Biochemist: The target is the HicB-like antitoxin of toxin-antitoxin system domain-containing protein.

Its sequence: MRLIYPACFYPSEDGYTVVFPDLPGCVTEGDTLPEAMDMAIDAASGWLLSEVEENKQLPKATNIKNVIPNEYENGFVSLIGVDLDEYSQKHGNKAVKKTLTIPAWLNTIAEENNVNFSQVLQSALKDQLGI

The starting minibinder: NKERLELFLANAERNFAVLQRQYERIRERAGTNESAQERLERIEEDMEPTFERIIELEEKLEEQ

Computed backbone of the complex, before any changes:
Amino acid sequence: MRLIYPACFYPSEDGYTVVFPDLPGCVTEGDTLPEAMDMAIDAASGWLLSEVEENKQLPKATNIKNVIPNEYENGFVSLIGVDLDEYSQKHGNKAVKKTLTIPAWLNTIAEENNVNFSQVLQSALKDQLGI
Amino acid sequence: NKERLELFLANAERNFAVLQRQYERIRERAGTNESAQERLERIEEDMEPTFERIIELEEKLEEQ
């Protein structure tokens, strides 16, 4: 699902503040314009995905010609495109089945202690990957 | 489900922090400037739905 919304960019001493007029409370910032753009895509993606997963109706995008960047000084407008399917998969919890083998003695002990194999595996992977 | 809710909470908290920082910057410069007070009010209006969203997400996480 690909969506496009206008965003207002406001330069400051520390970089750029980005505000989405159609997405209430959706704001972000970046130290440089490229970073602010990346942060804007991420913020809008998260905001919109949250609405979609709660079965809420998404706001209509205002035509860029009608957007007035007047919340702060020196504002300008840009279109921000997001890909919710890509964002969902990148931050997804979609389960993938893995078939593994472990020593029988270890399996017996784990089962006797009511171990959740999936949770243990996920924790170990996150630790090894530093995530 | 829980990890997704944590993602959305983190996003909402980041958005709120941005609004707080912008509010603080303008307040420090504003004094009694009427134009600056109008900006502060607009920021407060954006902060309200973000704060309500944080509360909603925290409640959903407690139900997990």

Structural biologist: All structures and binding outcomes here come from computation, not experiment.

Biochemist: What does S35E do to the binder?

Structural biologist: Predicted binding is unchanged. Neither serine nor glutamate keeps a contact with the target from this spot in helix 2, and the parent sequence stays as it is.

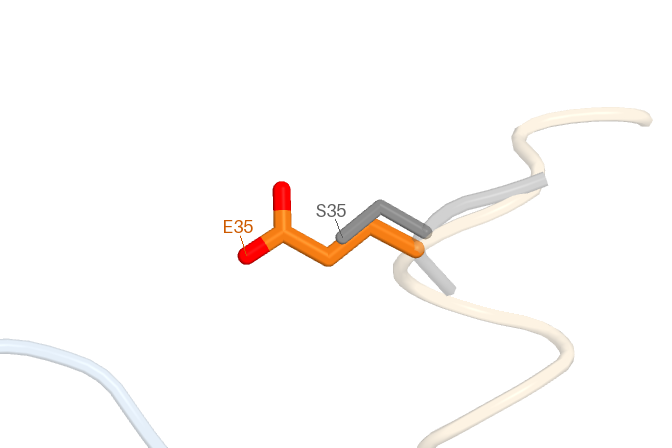
S35E, with the old side chain gray and the new one orange; target residues, otherwise blue, are too distant to appear. The close-ups each come from a single predicted structure, whose polar contacts are dashed; only those that persist from model to model count as bonds in the text.

Biochemist: And R14T/V18A/R53Y?

Structural biologist: It comes out behind in the prediction and is dropped. In the parent sequence, Arg14 pairs with target Asp42, Val18 lies against the target's Val27 to Glu29 strand, and Arg53 bonds to target Ser50 and Glu54. The variant cannot be placed reliably, so which replacement matters is unclear.

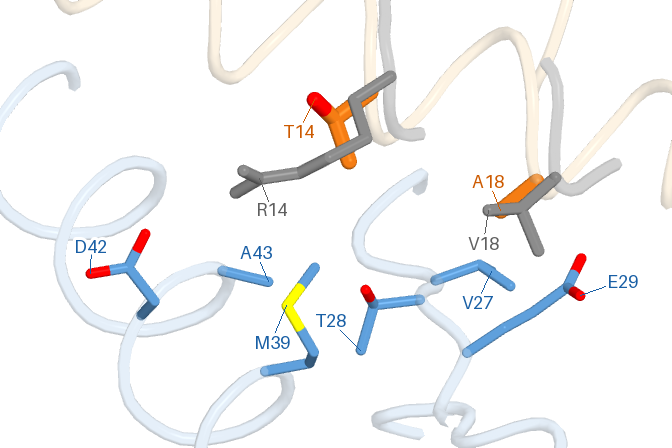
V18A and R14T near target Val27, Thr28, Glu29, Met39 and Asp42.

Biochemist: How does F8Y/N15S fare?

Structural biologist: Predicted binding is stronger, and both helix 1 changes are kept. Binder Tyr8 retains phenylalanine's packing against target Leu49, Ser50 and Glu53 and adds a hydrogen bond to Glu53. Binder Ser15 hydrogen-bonds to the backbone of target Val27, a residue asparagine only rests against. Either change could account for the gain.

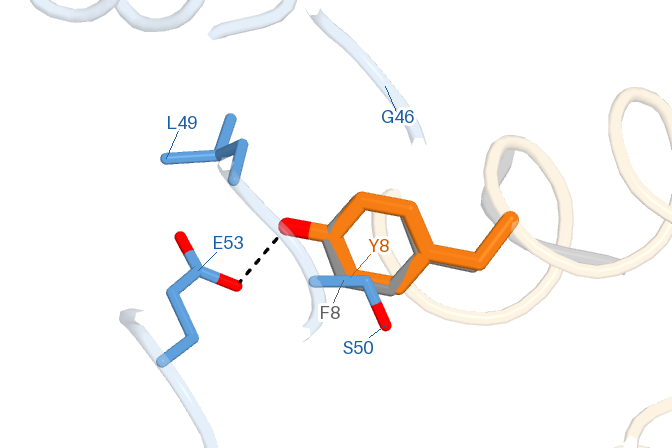
F8Y beside target Gly46, Leu49, Ser50 and Glu53.

Biochemist: What about N11Q/P49A/E56K?

Structural biologist: The predicted effect is positive, so all three join the parent sequence. The binder's longer Gln11 keeps the hydrogen bond to target Tyr87 and also reaches Asp42. Binder Ala49 meets target Pro24, where proline has no lasting contact. Binder Lys56 turns a repulsion from target Glu54 into a salt bridge, though the target's own Lys56 is close. Their contributions cannot be separated.

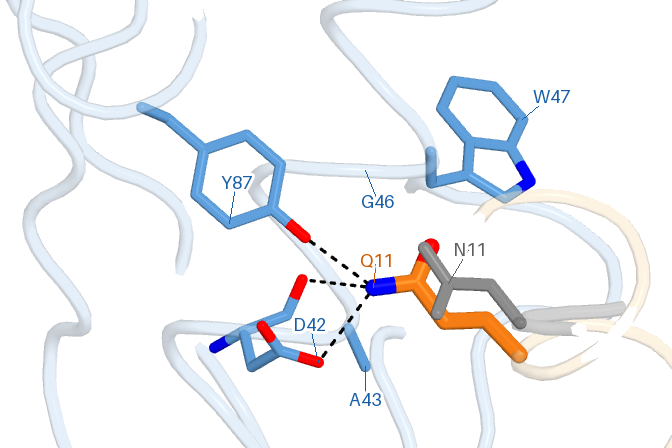
N11Q with target Asp42, Ala43, Gly46, Trp47 and Tyr87.

Biochemist: And the step with R39P/T50A?

Structural biologist: It comes out ahead in the prediction, and both changes stay. Binder Pro39 only grazes target Glu71, which arginine lies against, and binder Ala50 gives up a hydrogen bond to the backbone of target Gly25. Those losses hardly explain a gain, but binder Ser15 now bonds to that backbone, perhaps more favorably.

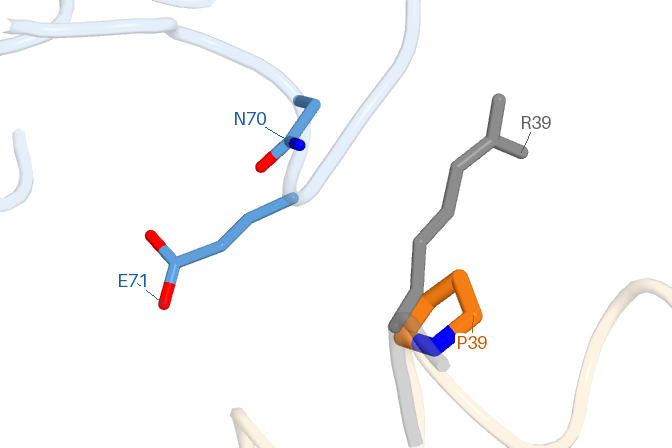
R39P near target Asn70 and Glu71.

Biochemist: What happens with L7R/A49I?

Structural biologist: Predicted binding is reduced, and neither is kept. Binder Arg7 still contacts target Tyr87 and His91, even adding a salt bridge to Asp42. Binder Ile49 extends from target Pro24 to Gly25, while binder Asp46 loses its hold on Gly25. Crowding there may outweigh the additions.

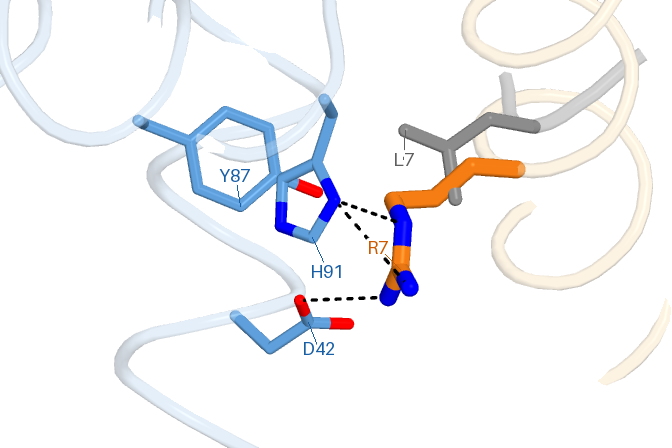
L7R with target Asp42, Tyr87 and His91.

Biochemist: And R4H/R53Q/K60P?

Structural biologist: This is predicted to be strongly deleterious and is discarded. Binder positions 4, 53 and 60 lose their salt bridges to target Glu53, Glu51 and Glu54, respectively, although His4 and Gln53 still make hydrogen bonds. That acidic helix probably prefers positive partners, and proline may also distort the binder's helix 2.

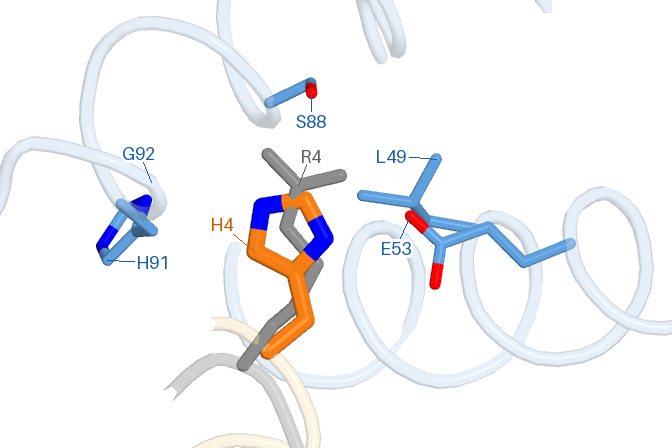
R4H near target Leu49, Glu53, Ser88 and Gly92.

Biochemist: What does the reversal P39R do?

Structural biologist: It is predicted to be neutral, so binder Pro39 stays. Arginine regains its contact with target Glu71 to no evident benefit, suggesting that T50A supplies the gain in the earlier pair.

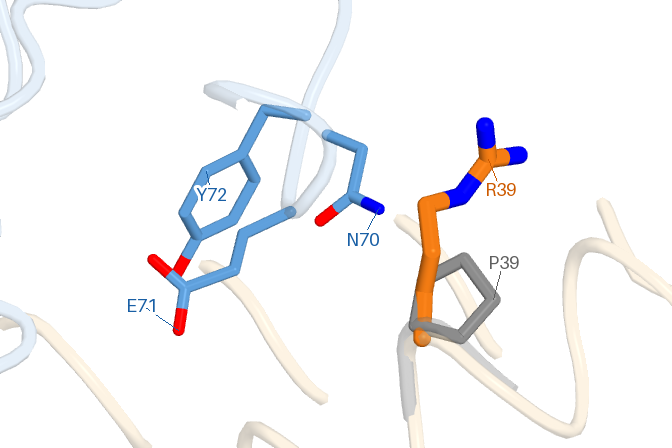
P39R beside target Asn70, Glu71 and Tyr72.

Biochemist: How about Q22L?

Structural biologist: Predicted binding is improved, and Leu22 enters the parent sequence. It gives up glutamine's hydrogen bond to target Thr17 but stays against Tyr72, whose ring may suit a nonpolar neighbor. Binder Arg29 also gains a salt bridge to target Glu73 as binder Arg25 loses one to target Asp14, so the benefit may be partly indirect.

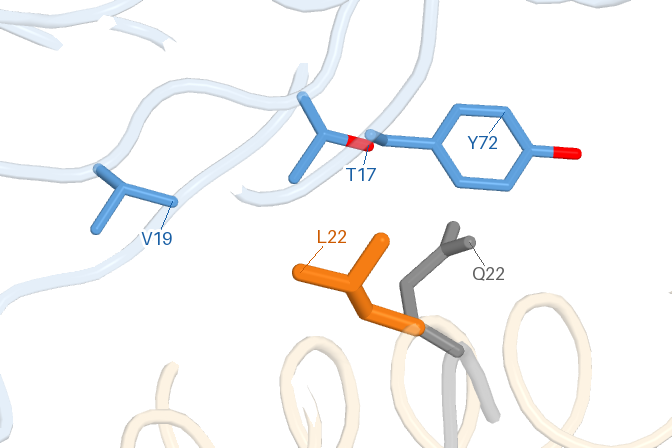
Q22L with target Thr17, Val19 and Tyr72.

Biochemist: And S15N/L22I?

Structural biologist: Predicted binding is much weaker, and the parent sequence stands. Binder Asn15 lacks serine's hydrogen bonds to the target backbone at Gly25 and Val27, and merely brushes that stretch. Binder Ile22 contacts target Thr17 instead of Tyr72, which also loses touch with binder Ile26. Asparagine's size, isoleucine's branching or both may spoil the fit.

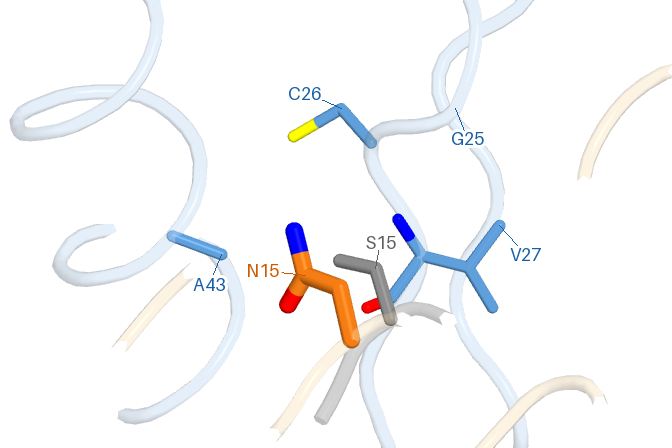
S15N near target Gly25, Cys26, Val27 and Ala43.

Biochemist: What comes of R4E/Y8D/A49S?

Structural biologist: It comes out far behind in the prediction and is dropped. Binder Glu4 faces target Glu53 with a like charge in place of a salt bridge, and binder Asp8 loses all of tyrosine's contacts. Binder Ser49 still meets target Pro24, making the two acids the likelier cause.

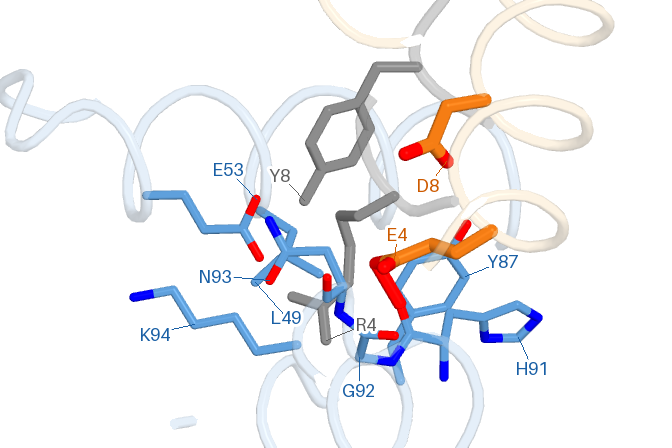
R4E and Y8D near target Leu49, Glu53, Tyr87 and His91.

Biochemist: And S15E/A50S?

Structural biologist: The predicted effect is negative, so neither is retained. Binder Glu15 touches target Val27 but loses serine's bonds to the target backbone, while binder position 50 only skims target Gly25 either way. The lost bonds are a plausible cause, though not isolated here.

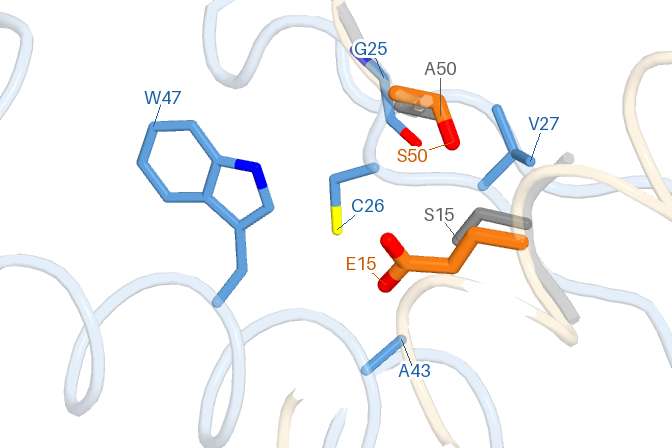
S15E and A50S with target Gly25, Cys26, Val27, Ala43 and Trp47.

Biochemist: What does A30Q do?

Structural biologist: Predicted binding is unchanged, and binder Ala30 stays. Neither side chain holds a contact with the target in this comparison.

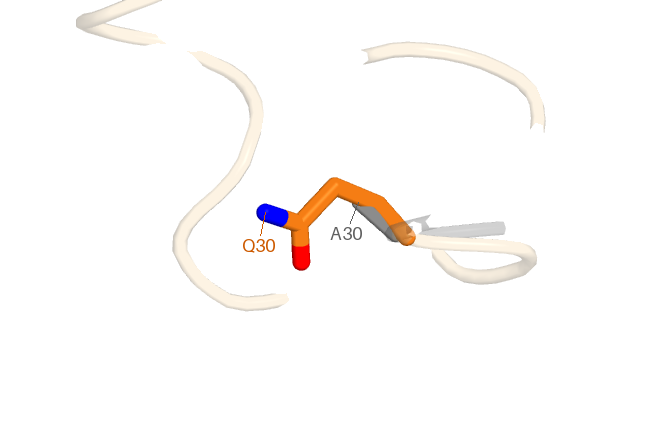
A30Q, with no target residue near enough to draw.

Biochemist: And L57F?

Structural biologist: It is predicted to be beneficial and is carried forward. Binder Phe57 reaches target Ser50, whereas leucine has no persistent partner, so the larger ring probably extends the packed surface. Nearby, binder Lys56 gains a salt bridge to target Glu51.

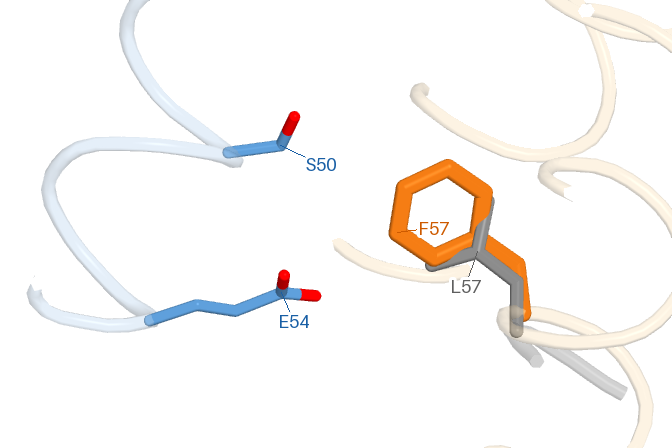
L57F beside target Ser50 and Glu54.

Biochemist: How does R14S/L19A fare?

Structural biologist: The predicted effect is neutral, leaving the parent sequence in place. Binder Ser14 loses arginine's contact with target Met39, while binder Ala19 still reaches target Val27. New contacts elsewhere, such as binder Leu22 with target Thr17, may compensate.

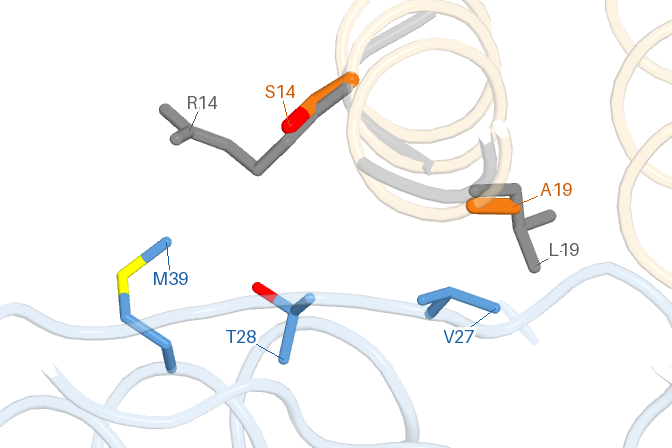
L19A and R14S near target Val27, Thr28 and Met39.

Biochemist: And I26V/A30N?

Structural biologist: It comes out level in the prediction and is not adopted. Binder Val26 loses most of isoleucine's contact with target Tyr72 and Glu73, and binder Asn30 loses the Tyr72 contact that alanine makes in the current parent sequence. This packing seems dispensable.

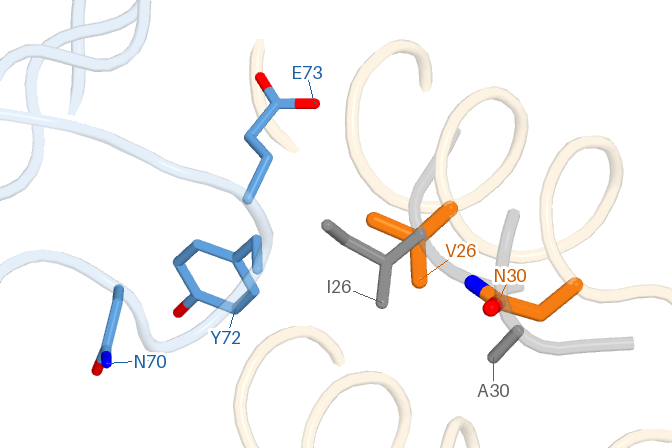
I26V and A30N with target Asn70, Tyr72 and Glu73.

Biochemist: Which design is best overall?

Structural biologist: The one carrying F8Y/N11Q/N15S/Q22L/R39P/P49A/T50A/E56K/L57F. Its predicted binding is far stronger than the starting design's, and its interface is modelled with confidence.

Its sequence: NKERLELYLAQAERSFAVLQRLYERIRERAGTNESAQEPLERIEEDMEAAFERIIKFEEKLEEQ

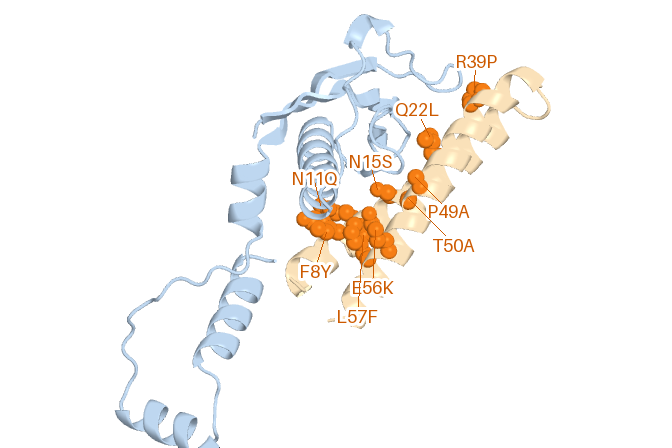
The final complex, with the target pale blue, the binder pale orange and side chains that differ from the start as orange spheres.

Biochemist: So what does this target want from a binder?

Structural biologist: The predictions favor positive side chains at binder positions 4, 53, 56 and 60, facing target Glu51, Glu53 and Glu54, with aromatic rings at binder positions 8 and 57 against the same helix. They favor glutamine at binder position 11, linking target Asp42 and Tyr87, and a small serine at 15, bonding to the target backbone at Gly25 and Val27. Leucine suits binder position 22, near target Tyr72 and Glu73, and alanines suit 49 and 50, beside target Pro24 and Gly25. Only Q22L and L57F show their predicted gains as single changes; the rest is inferred from combinations.

The predictions disfavor acids at binder positions 4 and 8, removal of the salt bridges to the acidic helix, and larger residues at 15. Bulk at 49 and proline at 60 are also suspect, though neither is tested alone.